# Side-chain swaps in a nanobody against a Corynebacterium ADP-ribosyltransferase

The target is an NAD(+)--protein-arginine ADP-ribosyltransferase from Corynebacterium.

Target sequence: MSDDVGAQQVAEALDMAARHTPLKRDVLMWRGVRNWQAVFGETDLSGLPGLEIDQRRFTAVSTDRSVAEEEFTTFGKAGALLKMTVRKGTPGVWMPANGSQELAYQQEFLVPPGAIMKVIKVEKGELPTIHVELSNE

Starting nanobody, numbered sequentially along the chain: QVKLEESGGGLVQAGRSLRLSCAASEHTSSGIAMGWFRQAPGKERESVAVIILSTGTTSYADSVKGRFTISRDNAKKTLYLQMNSLKPEDTAVYYCAALRFRGGLYASWGQGTQVTVSS

Folding the sequences together gives this model.
């Protein structure tokens, strides 16, 4: 019963709180995707550099490359690793990997909607690495 | 799912204080944030205060900033809202919420506690 309206209000509150914790420097982070074609709306890796994608949802990114790689060690032929330069000033909240609140190892940063992901370059291969920049502007 | 129960509401004269409590289930880990929300008659539910569990960072609605304080006792798994200098405009049902992220945002809500501020 905590419906779409309640979920929207909660997301807005978290967004507002995240603005109190922007990154104080550029940070290298990673995100695994199971289908880069769906993420970027393209079918050819060579078409990706220069694309800018508005992030419409909260996006979780990790400082630990191995955590990001584990998200798609399986069967997707369109899997990719996003190597992300998350720019200073990007709002977000730190959280432990796997959602644990023990916080012994904070490895994930949760970015509210509105960030722009810009593709810088692509390293081709069986598991492509797509270099992106994430920023609020 | 986290089970949340609010308490501490009531009728209070303007200018006075109240402290709300929200007891969280012992069987579930907290999410990424907890917060207080309120809904006045004829209005949409609005955020009042949020605390980020990893850093303790707090955020407040402009209408309550400087008067309300959110805090948490991790040992008791209890969330608090200290409400000072209450105004009739603060009259509402107050809800506690716990936020988690797993591929999307999820929220657990309490049943709510009524706060009525008289002139």
């Amino acid at each position: 019963m905590s419906d779409d309206v309640g979920a929207q209000q909660v997301a807005e509150a978290l967004d507002m709180a995240a603005r109190h914790t922007p990154l104080k420097r550029d940070v290298l982070m990673w995100r695994g995707v199971r289908n880069w074609q769906a993420v970027f709306g393209e079918t050819d890796l060579s078409g990706l550099p220069g694309l800018e994608i508005d992030q419409r949802r909260f996006t979780a990114v990790s400082t630990d490359r191995s955590v990001a790689e584990e998200e798609f060690t399986t069967f997707g032929k369109a899997g990719a690793l996003l190597k992300m330069t998350v720019r200073k000033g990007t709002p977000g909240v730190w959280m432990p990997a796997n959602g644990s609140q023990e916080l012994a190892y904070q490895q994930e940063f949760l970015v509210p909607p509105g960030a722009i992901m810009k593709v810088i370059k692509v390293e081709k291969g069986e598991l492509p690495t797509i270099h992106v920049e994430l920023s609020n502007e | 799912q986290v089970k949340l129960e609010e308490s501490g509401g009531g009728l209070v004269q303007a200018g006075r204080s109240l402290r709300l409590s929200c007891a969280a289930s012992e069987h579930t880990s907290s999410g990424i944030a907890m917060g207080w929300f309120r809904q006045a008659p004829g209005k949409e539910r609005e955020s009042v205060a949020v605390i980020i569990l990893s850093t303790g960072t707090t955020s407040y609605a402009d209408s309550v900033k400087g008067r309300f304080t959110i805090s948490r006792d991790n040992a008791k798994k209890t969330l608090y809202l200290q409400m000072n200098s209450l105004k009739p405009e603060d009259t509402a049902v107050y809800y506690c919420a716990a936020l988690r992220f797993r591929g999307g945002l999820y929220a657990s809500w309490g049943q709510g506690t009524q706060v009525t501020v008289s002139s």

All structures and effects on binding here are computed estimates, not measurements.

## L53S+S59Y+F101V

Problem: In the binder, L53 has no steady contact, S59 touches target A17, and F101 meets target F58, A60, M95 and L110. Would L53S+S59Y+F101V tighten or loosen the grip?

Solution: Loosen it greatly, the prediction says. No reliable pose emerges. Valine may underfill the hydrophobic patch, but the swaps cannot be separated.

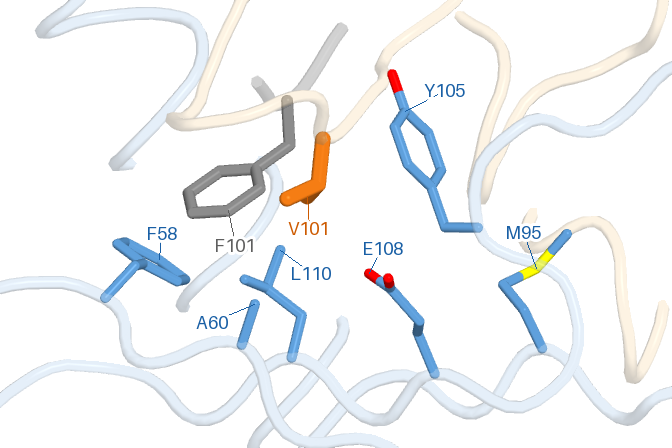
F101V near target F58, A60, M95 and L110, with the old side chain gray, the new one orange and target residues blue. Dashes in these pictures mark polar contacts in a single prediction; the text follows the consensus of the predictions, so the two can differ.

## F101W

Problem: Binder F101, in CDR3, lies against target F58, A60, M95 and L110. Does F101W compromise binding relative to the running best, still the starting design?

Solution: No, it is a predicted improvement and carries forward. Tryptophan keeps the same partners, probably covering them more fully, although binder L105 loses target F58.

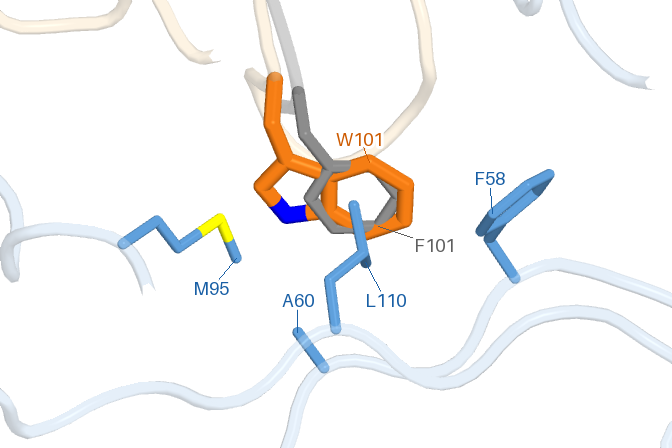
F101W beside target F58, A60, M95 and L110.

## I52F+L99I+L105Y

Problem: Binder I52 touches target A17 and V93, L99 touches target V10, and L105 touches target V10, A11 and L14. True or false: I52F+L99I+L105Y would cost some binding.

Solution: True, predicted binding falls. F52 adds target L14, I99 keeps V10, and Y105 trades A11 for F58. The new rings may fit awkwardly, though neither is tested alone.

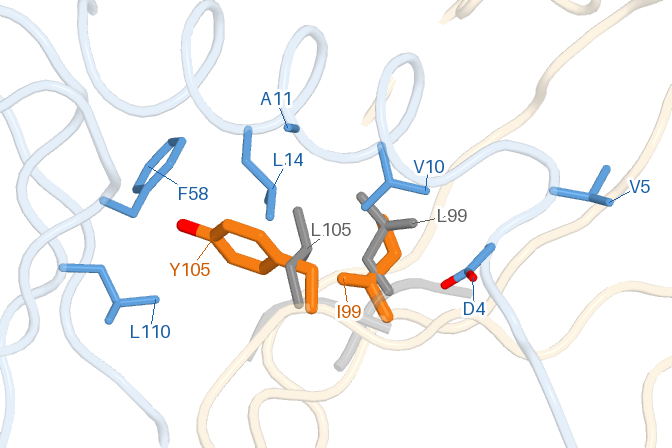
L105Y and L99I near target V10, A11, L14 and F58.

## I52L

Problem: Binder I52, in CDR2, rests against target A17 and V93. Would I52L tighten or loosen the grip?

Solution: Tighten it, as modelled, so L52 joins W101 in the running best. Its partners are unchanged, while binder S29 gains a backbone hydrogen bond to target Q101. Leucine, branching farther from the backbone, may fit this nonpolar spot better.

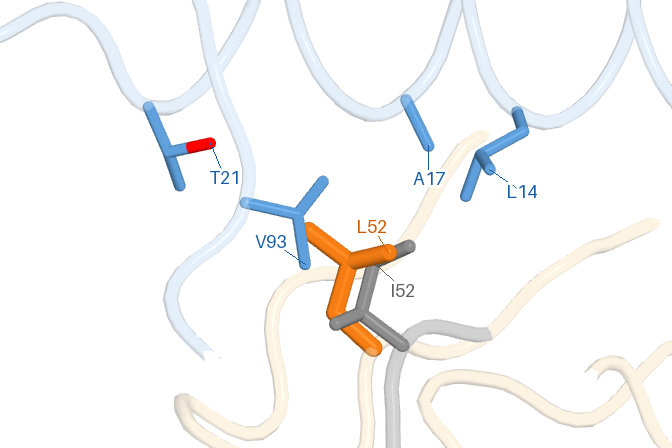
I52L beside target A17 and V93.

## V50A+S54E+L105Q

Problem: Binder V50 touches target A17, S54 hydrogen-bonds to the backbone of target W94, and L105 meets target V10, A11 and L14. Does V50A+S54E+L105Q compromise binding relative to the running best?

Solution: Yes, predicted binding suffers severely, and the pose is uncertain. Less nonpolar surface at 50 and 105, or losing serine's hydroxyl, could be responsible.

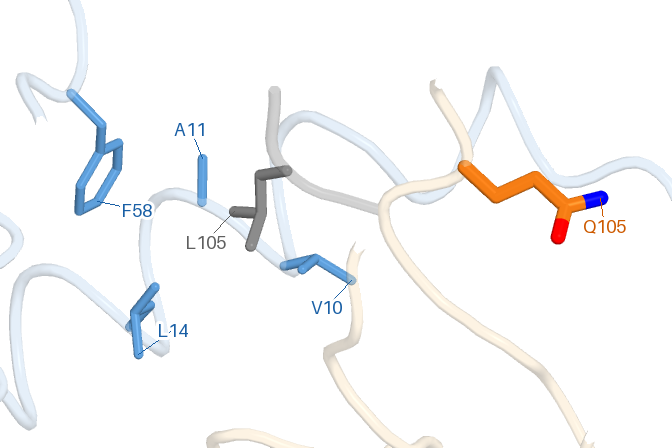
L105Q laid onto the earlier design's pose, near target V10, A11, L14 and F58.

## L99F+R100Y+Y106S

Problem: In the binder's CDR3, L99 touches target V10 and L14, while R100 and Y106 lack lasting contacts. True or false: L99F+R100Y+Y106S would cost some binding.

Solution: False; it gains predicted binding and becomes the running best. F99 adds target A13, positions 100 and 106 remain without partners, and binder S29 loses its hydrogen bond. Broader coverage of the target helix is plausible, but credit belongs to the set.

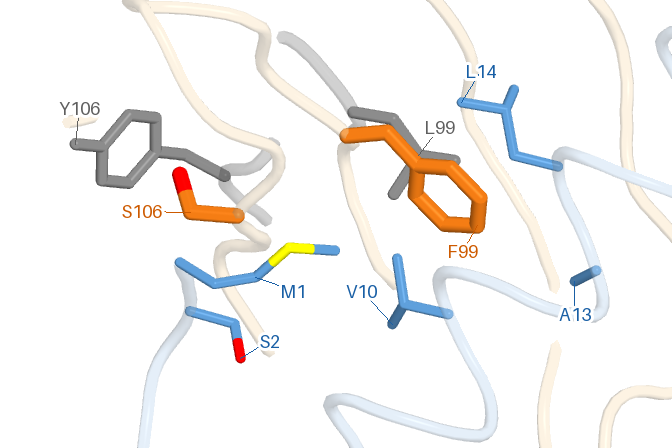
L99F and Y106S with target M1, S2, V10, A13 and L14.

## S106I

Problem: Binder S106 has no steady partner on the target. Would S106I tighten or loosen the grip?

Solution: The prediction is a looser grip. Isoleucine finds no partner either, so contacts do not explain the loss.

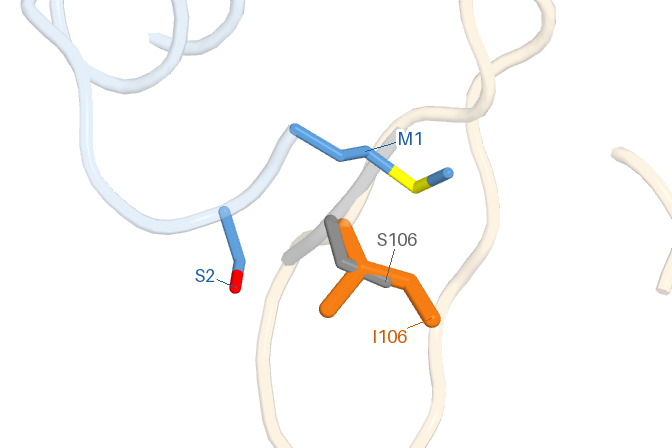
S106I near target M1 and S2.

## L105P

Problem: Binder L105 now touches target V10, A11, L14 and F58. Does L105P compromise binding relative to the running best?

Solution: Yes, it is expected to bind less well. Proline loses target V10 but keeps the rest. Its short ring probably offers less reach and may constrain CDR3.

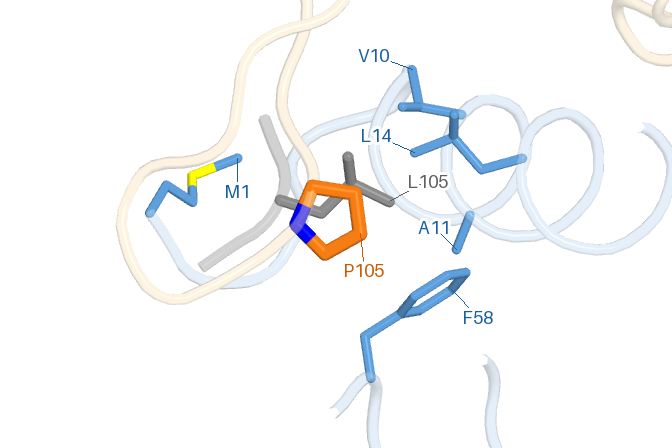
L105P among target V10, A11, L14 and F58.

## L52Y

Problem: Binder L52 sits between target A17 and V93. True or false: L52Y would cost some binding.

Solution: True, much of the predicted binding is lost, and no dependable pose remains. A bulky ring tipped with a hydroxyl probably suits this nonpolar space poorly.

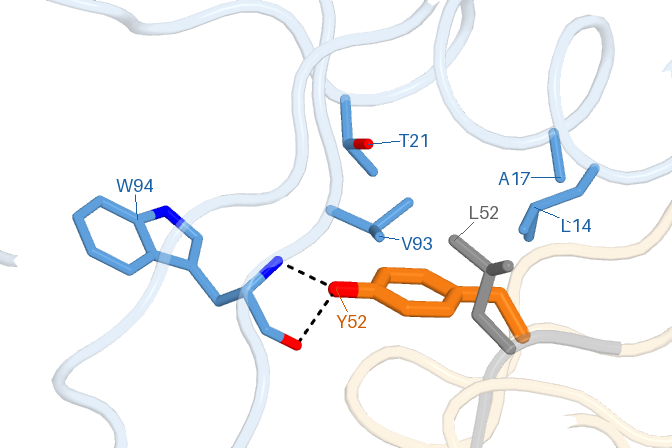
L52Y near target L14, A17, V93 and W94.

## F99H

Problem: Binder F99 covers V10, A13 and L14 on the target helix. Would F99H tighten or loosen the grip?

Solution: Loosen it sharply, by prediction. Histidine keeps only V10, and binder F37, V50 and T57 lose target A13, A17 and H20, respectively. The polar ring likely matches this hydrophobic face badly, unsettling contacts along the helix.

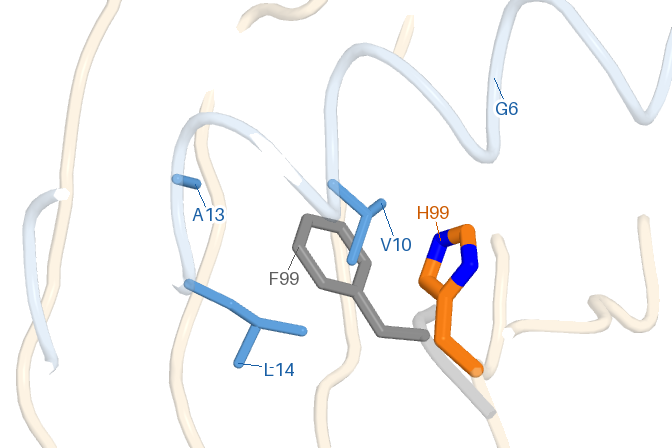
F99H beside target V10, A13 and L14.

## H27Y+F99T+L105M

Problem: Binder H27, in CDR1, has no regular contact. Binder F99 touches target V10, A13 and L14, and L105 touches target V10, A11, L14 and F58. Does H27Y+F99T+L105M compromise binding relative to the running best?

Solution: Yes, the computed loss is large. Y27 finds no partner, T99 keeps only V10, and M105 keeps only L14 and F58. New hydrogen bonds from binder R45 to target Q9 apparently cannot offset the thinner hydrophobic coverage.

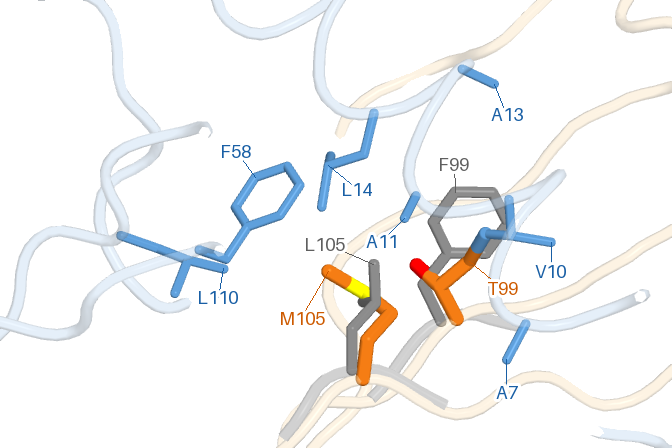
L105M and F99T near target V10, A11, A13, L14 and F58.

## F99I+S106L+A107E

Problem: Binder F99 meets target V10, A13 and L14, S106 lacks a partner, and A107 touches target V10. True or false: F99I+S106L+A107E would cost some binding.

Solution: False; predicted binding is about the same, and the running best stays. I99 keeps only V10, L106 makes no steady contact, and binder L105 loses V10. E107 keeps V10 and reaches target A7, hydrogen-bonding to its backbone, which may compensate.

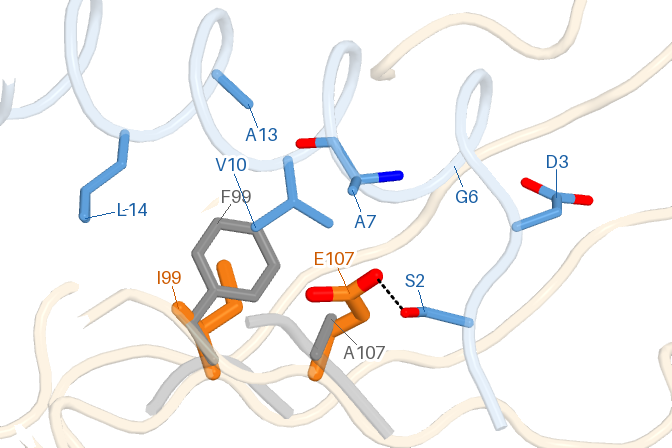
A107E and F99I near target A7, V10, A13 and L14.

## L52V+G104W+A107G

Problem: Binder L52 touches target A17 and V93, G104 has no lasting contact, and A107 touches target V10. Would L52V+G104W+A107G tighten or loosen the grip?

Solution: Loosen it considerably, as modelled. V52 keeps its partners, but neither W104 nor G107 has any. Binder V50 and S59 lose target A17, and F99 loses target A13. New contacts with target Q9, A13 and T21 suggest the binder shifts, though no single swap can be blamed.

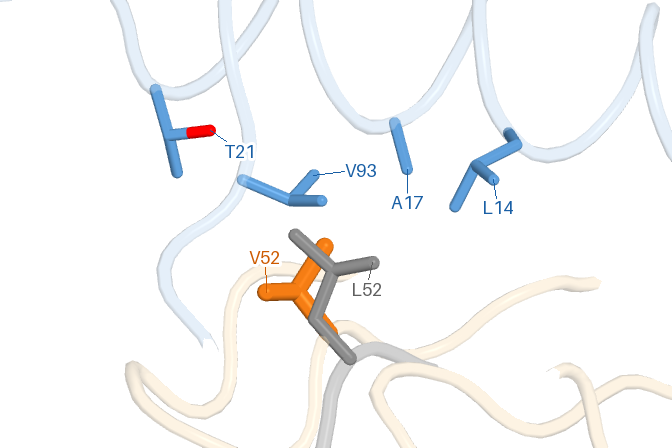
L52V beside target A17 and V93.

## W101K

Problem: Binder W101 covers target F58, A60, M95 and L110. Does W101K compromise binding relative to the running best?

Solution: Yes, predicted binding drops steeply. Lysine retains only M95 and L110, and binder L105 loses target V10. A slim, charged chain probably cannot replace a broad ring on this hydrophobic patch.

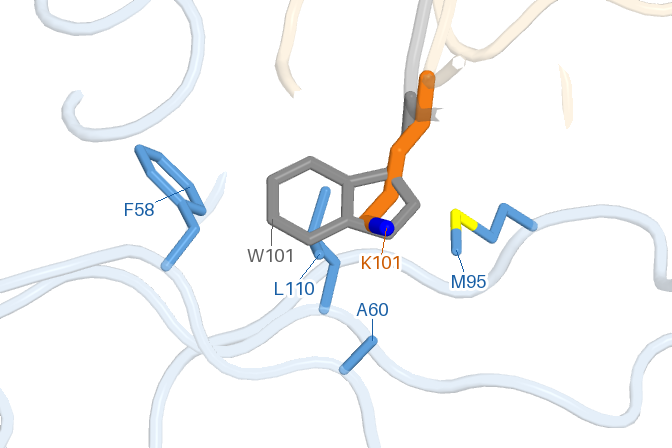
W101K near target F58, A60, M95 and L110.

## L52R+L105I+S106A

Problem: Binder L52 meets target A17 and V93, L105 meets target V10, A11, L14 and F58, and S106 has no partner. True or false: L52R+L105I+S106A would cost some binding.

Solution: True, the expected cost is heavy, and the binder has no trustworthy placement. Arginine's size and charge at a nonpolar site are a likely cause, but the other swaps may contribute.

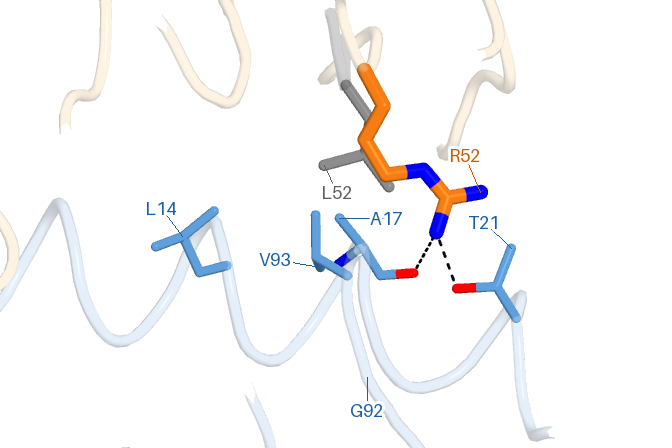
L52R near target L14, A17, T21 and V93.

## T55L

Problem: Binder T55, in CDR2, only grazes target T21. Would T55L tighten or loosen the grip?

Solution: Loosen it greatly, according to the prediction. Leucine just brushes target T21 and W94, while binder T57 loses target H20. These small changes hardly explain so large a drop.

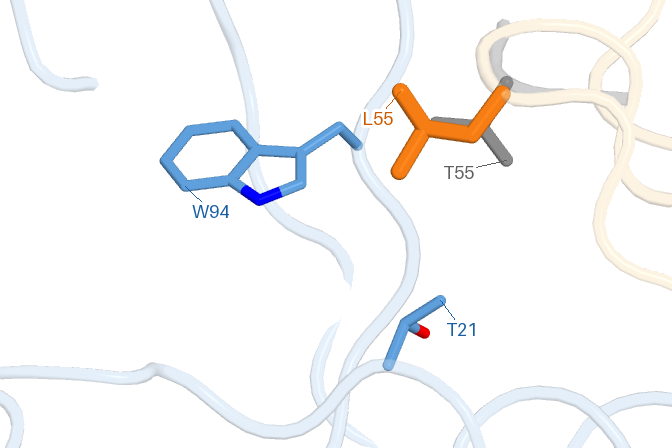
T55L near target T21 and W94.

## What this target wants from a binder

The overall best carries I52L+L99F+R100Y+F101W+Y106S and is predicted, with a confident interface, to bind far better than the starting design.

Final sequence: QVKLEESGGGLVQAGRSLRLSCAASEHTSSGIAMGWFRQAPGKERESVAVILLSTGTTSYADSVKGRFTISRDNAKKTLYLQMNSLKPEDTAVYYCAAFYWRGGLSASWGQGTQVTVSS

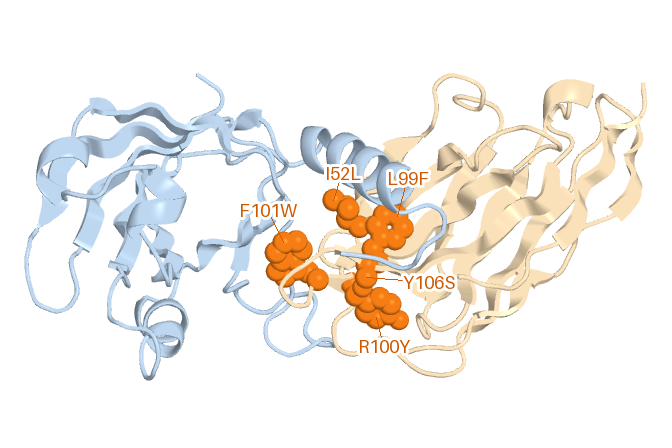
The whole final complex, with the target pale blue, the binder pale orange and side chains that differ from the start as orange spheres.

The predictions favor hydrophobic coverage of the target helix bearing V10, A13, L14 and A17, and of the neighboring patch of F58, A60, M95 and L110. On the binder, that means a broad aromatic at 101, where tryptophan outperforms phenylalanine, and a medium aliphatic at 52, where leucine outperforms isoleucine. Position 99 favors a nonpolar side chain: phenylalanine reaches more of the helix, though isoleucine holds level in one combination. Leucine at 105 bridges the helix and target F58.

Binder I32, F37, V50, T57, S59 and A107 add surrounding contacts. Hydrogen bonds run from binder E44 to target Q9, and from binder S54 and W109 to the backbones of target W94 and V5, respectively.

The predictions disfavor lysine at binder position 101, histidine at 99, tyrosine at 52 and proline at 105. They also disfavor leucine at 55 and isoleucine at 106, so even positions with little or no contact need care.